# Mutating a nanobody against a bacterial DUF6575 protein

The site on this bacterial DUF6575 domain-containing protein poses a problem of mixed chemistry: aromatic and aliphatic side chains lie among acidic ones, across strands and loops. A binder has to cover the greasy parts without stranding polar groups away from water. All structures and binding effects described here are inferred by computation, not observed.

Target sequence: MQEIVGYPLDNFSLNLRDIVDLIYFEGPLLTLFENEYGDSYLYYWCDVDEQCNRWLVFRVTRKTLRFYVTQKLSLRELIVNPVDGFLYSIELDDELQCQRCCLIQPPNLPPKYIPAVDSYYDFSKLDPEETEAKGLLLEKIWDEKHELSDLLTKLFDKPPLEMIDEPSLA

Starting nanobody: EVQLVESGGGLVQPGGSLRLSCVGSGRSLSNYLLGWYRQAPGQEPEFLARITPSDSTKYADSVKGRFTISRDLAKSTVYLQMDYLKPEDTAVYYCNAFDMGSGDDAWGQGTQVTVSS

The two are predicted to dock like this:
Amino acid sequence: MQEIVGYPLDNFSLNLRDIVDLIYFEGPLLTLFENEYGDSYLYYWCDVDEQCNRWLVFRVTRKTLRFYVTQKLSLRELIVNPVDGFLYSIELDDELQCQRCCLIQPPNLPPKYIPAVDSYYDFSKLDPEETEAKGLLLEKIWDEKHELSDLLTKLFDKPPLEMIDEPSLA
Amino acid sequence: EVQLVESGGGLVQPGGSLRLSCVGSGRSLSNYLLGWYRQAPGQEPEFLARITPSDSTKYADSVKGRFTISRDLAKSTVYLQMDYLKPEDTAVYYCNAFDMGSGDDAWGQGTQVTVSS
Repeated sequence: MQEIVGYPLDNFSLNLRDIVDLIYFEGPLLTLFENEYGDSYLYYWCDVDEQCNRWLVFRVTRKTLRFYVTQKLSLRELIVNPVDGFLYSIELDDELQCQRCCLIQPPNLPPKYIPAVDSYYDFSKLDPEETEAKGLLLEKIWDEKHELSDLLTKLFDKPPLEMIDEPSLA
Repeated sequence: EVQLVESGGGLVQPGGSLRLSCVGSGRSLSNYLLGWYRQAPGQEPEFLARITPSDSTKYADSVKGRFTISRDLAKSTVYLQMDYLKPEDTAVYYCNAFDMGSGDDAWGQGTQVTVSS
């Protein structure tokens, strides 16, 4: 794996539970988590070796998550400008035990871990049969004000999700 | 949007070698999770190998030690070097590019590999 230069931590202490996989390819690649206080975090899978998977973990607000889901912000923008000014880099083994954890500031991220400038999320690619997942995501990004109607218009004016997450010969 | 074209398949004797190529166009491959899969008639698709933007690799147990994935970004190409080929390696081989940032993917059309005496 690429070497990461950051401030080492003894363990990963965020007590998080998974909410929804936003990007999935033979396993979760970008997953929304929440702590016991309702703060949201994204887990972004960025690398793997023989023993561990490396995840970049960073906090998102309701507003920044909504901007990501509605394509006002790219994943690149979330990672290079995280709300707390840093990310966690964690390496998890097959038993999900953290083998290495550090804090890293975006200028110190290896360029190979930074998403493309056009890394916009496509909500229509969530599995159409995952109605619960879509509802959970909507709940996390919804502002109780007038934004619900704007959000629904933006998300549902797109074509229905096509089934493109399985390999096909066509 | 990236488009992928595989080449390099063909007929080879058991114990032989082939090198498959997959050329991408439309976008740089630098931010893609790149992989090779195969499907034999009447069977489910099988993952073979994956290479990350950082050049980390993962292989299916069935091909470890025999197959090697690599990429050349200057040529916009991902390779599968296949050594010590067996009749059970006979299949259509596909490359895949998955954009880790957007969740978009692309598949090639496939190239036939036949291992037979």

Numbering is sequential along each chain, without an antibody scheme. In the starting model, the nanobody's Leu33, Phe98 and Met100 rest on a nonpolar stretch that includes target Phe25 and Trp45. Around them, nanobody Tyr37 and Arg50 engage target Glu26, CDR2 hydroxyls reach target Asp47, and CDR1 meets the loop bearing target Asp118. Each mutant is built on, and compared with, the best design so far, initially this one.

1. If you make R27L in CDR1, predicted binding goes down. The nanobody's Arg27 forms a salt bridge with target Asp118, whereas leucine finds no steady partner. This mutant alone cannot tell us whether the cost comes from losing the ion pair or from leaving a greasy side chain unpartnered.

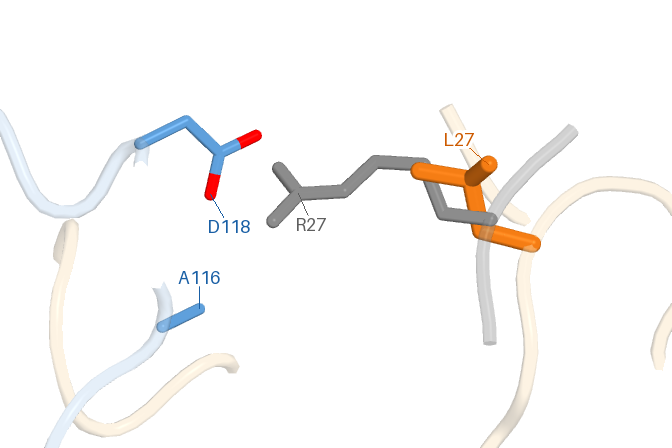
R27L beside target Ala116 and Asp118, with the old side chain in gray, the new one in orange and target residues in blue. Throughout, dashed lines are the polar contacts of just the one model drawn; a bond that most other predictions lack is treated as absent in the text.

2. Mutant F98I, in CDR3, shows a large loss in computed affinity. The nanobody's Phe98 lies against target Ile23, Phe25 and Leu29; with isoleucine, the complex cannot be modelled reliably. Hydrophobicity alone seems insufficient, and the patch probably needs the reach and flat face of the ring.

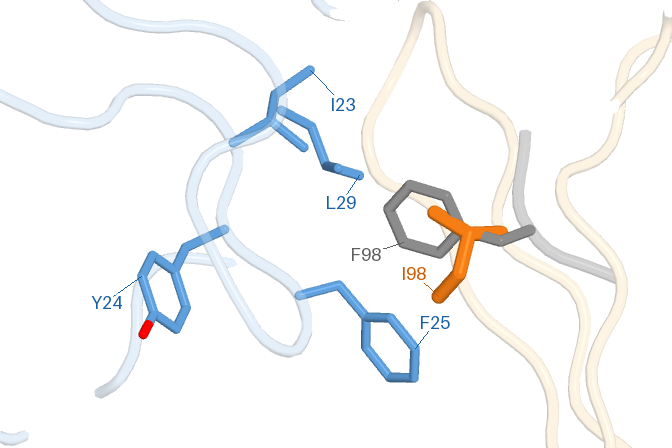
F98I with target Ile23, Tyr24, Phe25 and Leu29.

3. Here's what M100Q does in CDR3: it raises predicted affinity. Methionine packs against target Tyr44, Trp45 and Cys46. Glutamine keeps the Tyr44 contact and hydrogen-bonds to the Trp45 backbone, plausibly satisfying a strand polar group that methionine only covers. Nanobody Asp104 also leaves the like-charged target Asp122, while nanobody Asn96 loses touch with target Phe25. M100Q is carried forward.

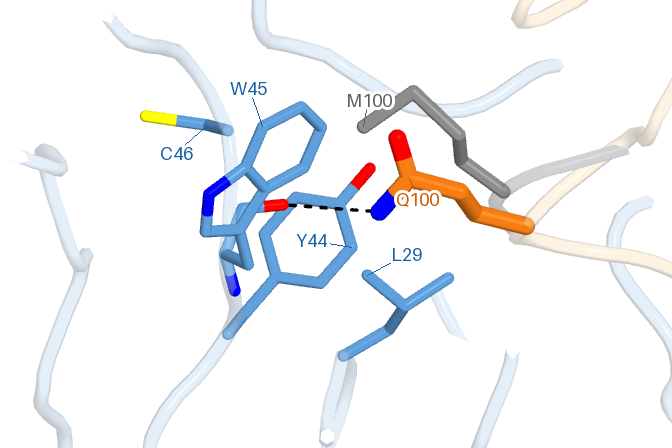
M100Q with target Leu29, Tyr44, Trp45 and Cys46.

4. If G103F is made in CDR3, the nanobody is expected to bind worse. Glycine only grazes target Tyr121, while phenylalanine reaches target Ile23, Leu29, Leu30, Tyr44, Leu75 and Tyr121. But the nanobody shifts, and despite new CDR2 contacts, its Gln100 loses both the packing and the backbone hydrogen bond. The ring apparently finds room at the expense of the existing fit.

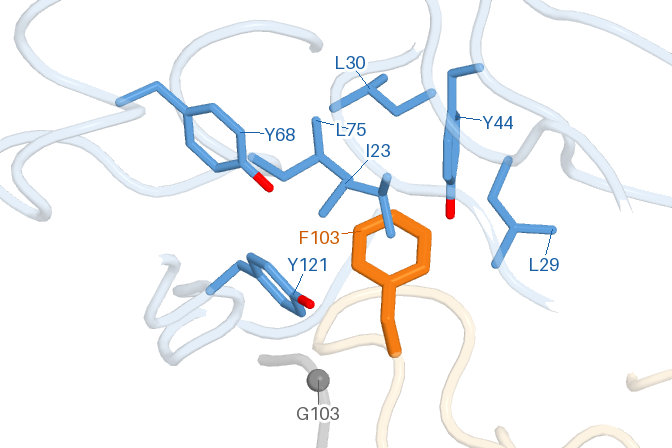
G103F with target residues including Ile23, Leu29, Leu30, Tyr44, Leu75 and Tyr121.

5. Make N31R in CDR1 and modelled binding falls. Asparagine lightly touches target Ile114 and Ala116. Arginine packs on Ala116 and hydrogen-bonds to the Ile114 backbone, but in this model it also approaches target Arg76. Repulsion between the positive charges may outweigh the added contacts.

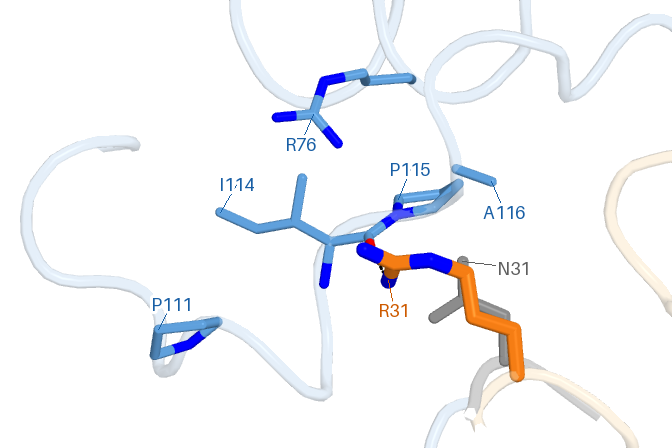
N31R with target Arg76, Pro111, Ile114, Pro115 and Ala116.

6. Mutant G101Q, in CDR3, shows essentially no change in predicted affinity. Where glycine skims the surface, glutamine packs on target Pro115 and Ser119 and hydrogen-bonds to the backbone of target Ala116. Other contacts come and go: nanobody Glu1 pairs with target Lys125, but the Asp55 salt bridge to target Lys112 and the Ser56 hydrogen bond to target Asp47 disappear. The exchanges seem to cancel, and Gly101 stays.

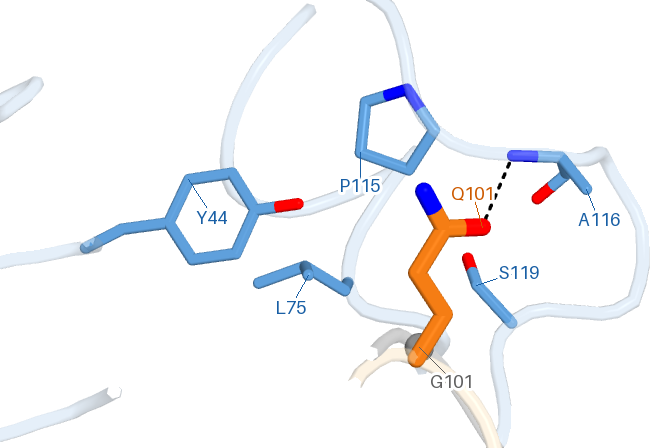
G101Q with target Tyr44, Leu75, Pro115, Ala116 and Ser119.

7. The double mutation K58F/D105L, in CDR2 and CDR3 respectively, raises computed affinity. Nanobody Asp105 barely reaches target Phe25, whereas leucine packs against it, a sensible exchange of a carboxylate for a hydrocarbon beside an aromatic ring. Neither lysine nor phenylalanine at 58 makes a steady contact here, and nanobody Ser54 picks up target Gln2. Leu105 offers the more visible explanation, but the mutations are not tested separately. Both are kept.

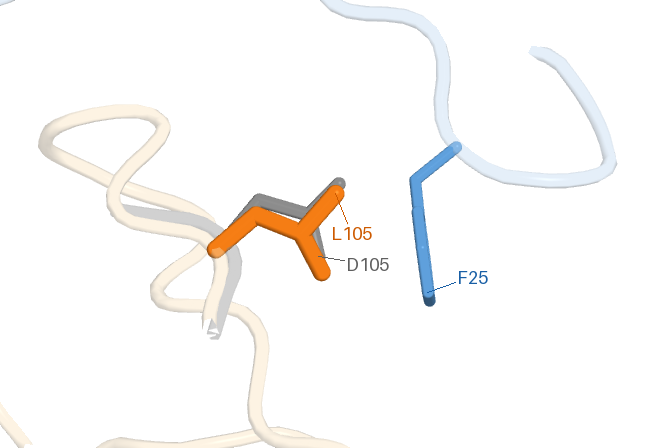
D105L with target Phe25.

8. If P53V/S56R is made in CDR2, the nanobody is predicted to bind less well. Valine, like proline, only brushes target Lys112. Arg56 replaces serine's hydrogen bond to target Asp47 with a salt bridge, bonds to the backbone of target Val48, and packs on Val48 and Asp49. However, nanobody Ser54 loses its own bond to Asp47, and Tyr37 its packing on target Glu26. Arginine may crowd its neighbors, or removing proline may loosen the loop; the pair leaves this unresolved.

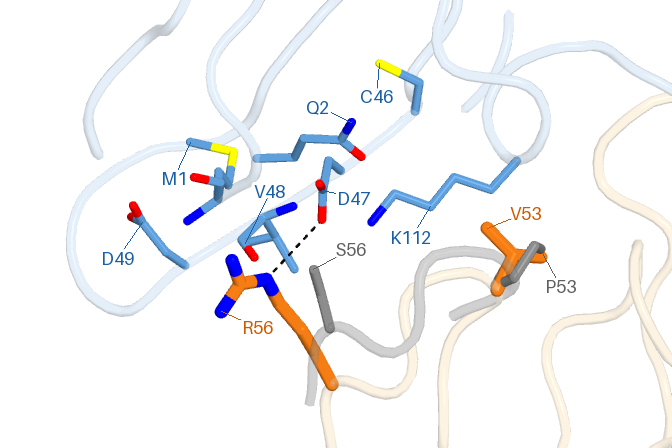
P53V/S56R with target residues including Asp47, Val48, Asp49 and Lys112.

9. If you make F98G/S102A in CDR3, predicted binding drops steeply. No dependable pose emerges. Nanobody Ser102 has only glancing contacts with the target loop from Asp118 to Tyr121, while Phe98 covers target Ile23, Phe25 and Leu29. Given F98I, removing the ring is the likelier cause, although S102A may contribute.

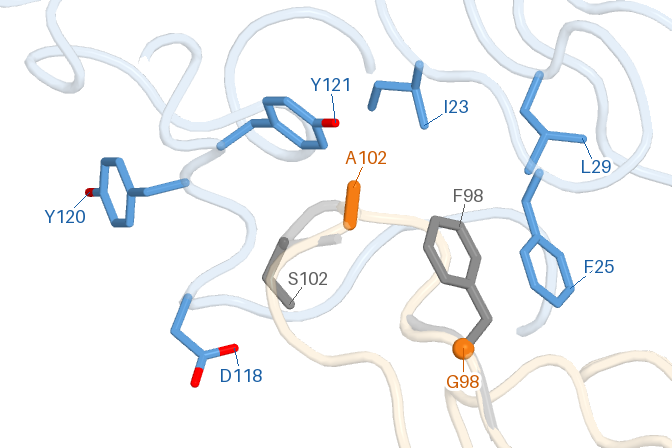
F98G/S102A laid onto the earlier design's pose, with target Ile23, Phe25, Leu29, Asp118, Tyr120 and Tyr121.

10. Mutant G103Y suffers a large loss in modelled affinity. The glycine's light touch on target Tyr121 gives way to a complex too uncertain to read for contacts. Taken with G103F, this suggests that CDR3 either lacks room for a ring here or depends on glycine's backbone freedom.

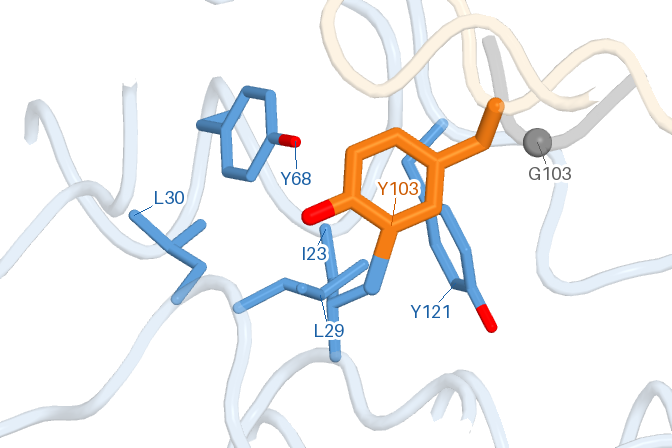
G103Y with target Ile23, Leu29, Leu30, Tyr68 and Tyr121.

11. Here's what F98K does: it sharply lowers predicted affinity. Again the model cannot place the nanobody with confidence. Lysine would bring a charge to target Ile23, Phe25 and Leu29, which cannot compensate it. Like isoleucine and glycine, it also lacks the aromatic face that this patch seems to require.

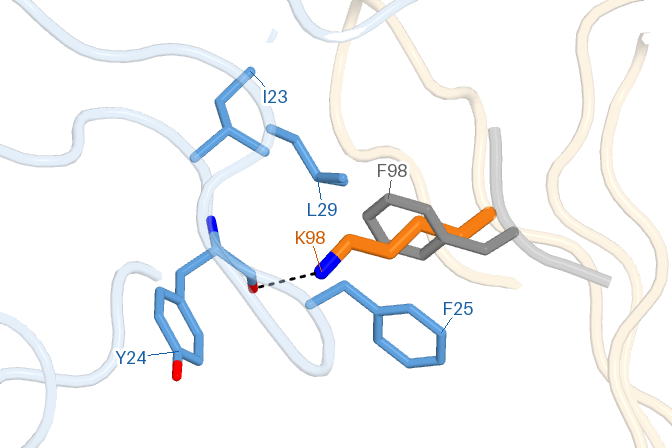
F98K with target Ile23, Tyr24, Phe25 and Leu29.

12. With T52I in CDR2, the nanobody is expected to bind better. Threonine, hydrogen-bonded to target Asp47 at the start, by now only grazes that residue and target Trp45. Isoleucine packs on both, probably because its larger nonpolar side chain fills the space beside the indole. Nanobody Ser54 also trades target Gln2 for Tyr113, and nanobody Arg71 no longer sits near the like-charged target Lys112. T52I joins the best design so far.

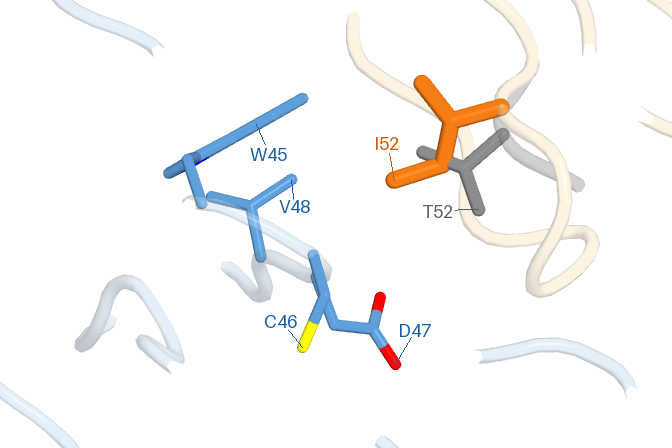
T52I with target Trp45, Cys46, Asp47 and Val48.

13. Make R27G and computed binding stays about where it is. The salt bridge to target Asp118 goes, and glycine contributes no lasting contact. That ion pair therefore looks dispensable, at least in this background. The earlier R27L penalty may reflect leucine itself or the different surrounding design; the contacts do not say. Arg27 remains.

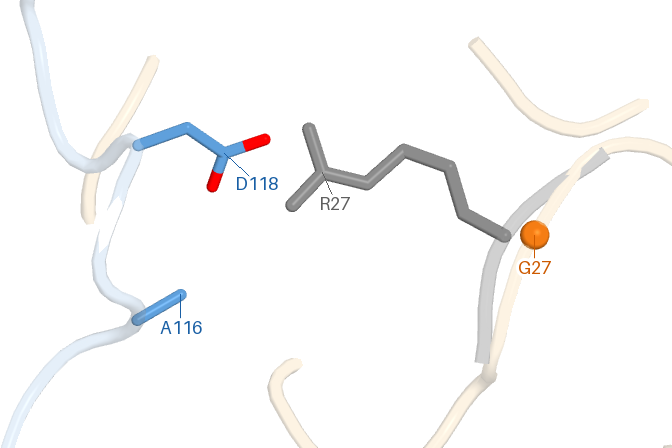
R27G with target Ala116 and Asp118.

14. Mutant L33K, in CDR1, shows a large loss in predicted affinity. Lysine packs on target Trp45 as leucine does, and nanobody Gln100 even adds a hydrogen bond to target Tyr44, so the contacts alone do not explain the fall. A reasonable inference is that the ammonium group gives up water beside a nonpolar surface and finds no countercharge.

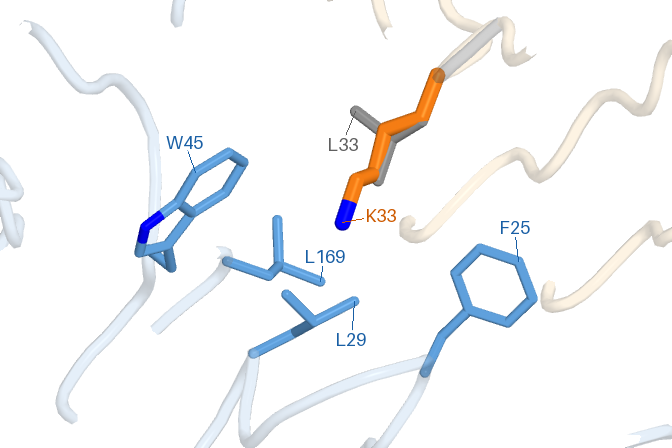
L33K, with the old nanobody laid onto the new pose, beside target Phe25, Leu29, Trp45 and Leu169.

15. Here's what N31R does in the present background: it leaves modelled affinity roughly unchanged. Asparagine's packing on target Ala116 is replaced by a salt bridge to target Asp118, while nanobody Ser54 loses target Tyr113. Arginine now meets an acid instead of target Arg76, which may explain why the earlier penalty is absent. Asn31 is retained.

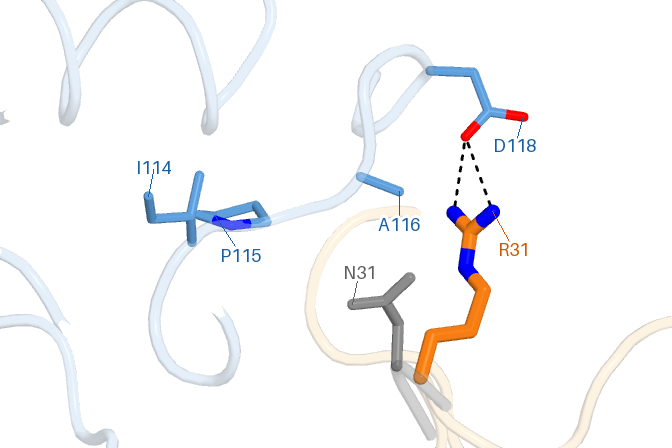
N31R with target Ile114, Pro115, Ala116 and Asp118.

16. If I52L is made, the nanobody is predicted to bind about equally well. Leucine preserves the packing on target Trp45 and Asp47 and extends it to target Val48. Nonpolar bulk seems to matter more here than where the side chain branches. Ile52 stays.

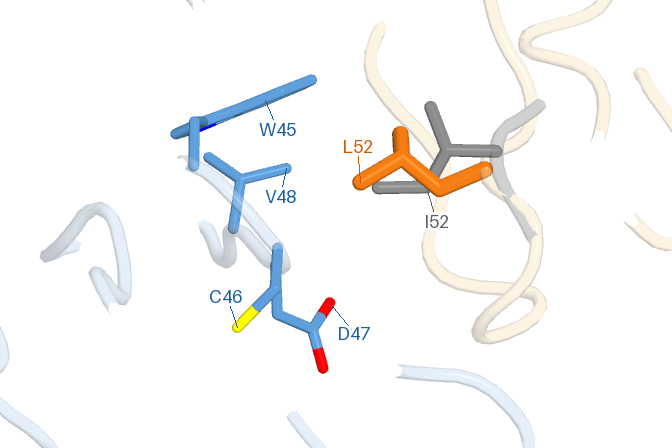
I52L with target Trp45, Cys46, Asp47 and Val48.

The best design overall is that of mutant 12, carrying T52I/K58F/M100Q/D105L. It is predicted to bind far better than the starting nanobody, with a confidently modelled interface in which its Phe58 now packs on target Val48.

Final nanobody: EVQLVESGGGLVQPGGSLRLSCVGSGRSLSNYLLGWYRQAPGQEPEFLARIIPSDSTFYADSVKGRFTISRDLAKSTVYLQMDYLKPEDTAVYYCNAFDQGSGDLAWGQGTQVTVSS

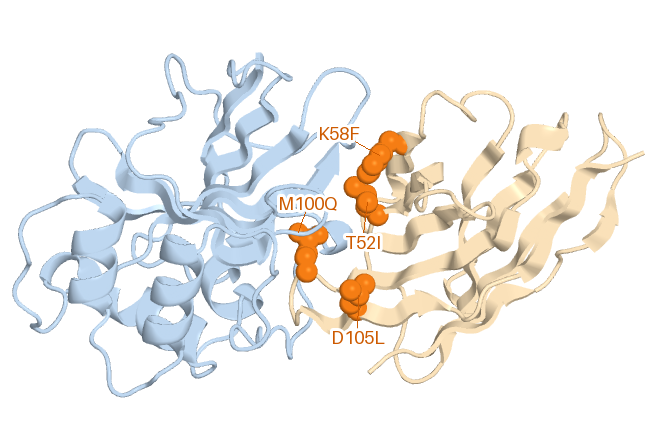
The whole final complex, with the target in pale blue, the nanobody in pale orange and side chains that differ from the start as orange spheres.

For this target, the predictions favor a closely fitted nonpolar center: phenylalanine at nanobody position 98 over target Ile23, Phe25 and Leu29, leucine at 33 against target Trp45, and isoleucine or leucine at 52 beside Trp45 and Asp47. Leu105 and Phe58, favored as a pair, extend the packing to target Phe25 and Val48. Position 100 does better with a glutamine that bonds to the target's Trp45 backbone. Around this center, the final model keeps nanobody Ser54 and Ser56 on target Asp47, and nanobody Tyr37 and Arg50 on target Glu26, although these are not tested individually.

The predictions argue against losing the ring at nanobody position 98, placing lysine at 33 or 98, putting an aromatic at 103, using leucine at 27, or combining Val53 with Arg56. Salt bridges to target Asp118 appear to offer little, and extra contacts bring no computed gain when they displace those already in place.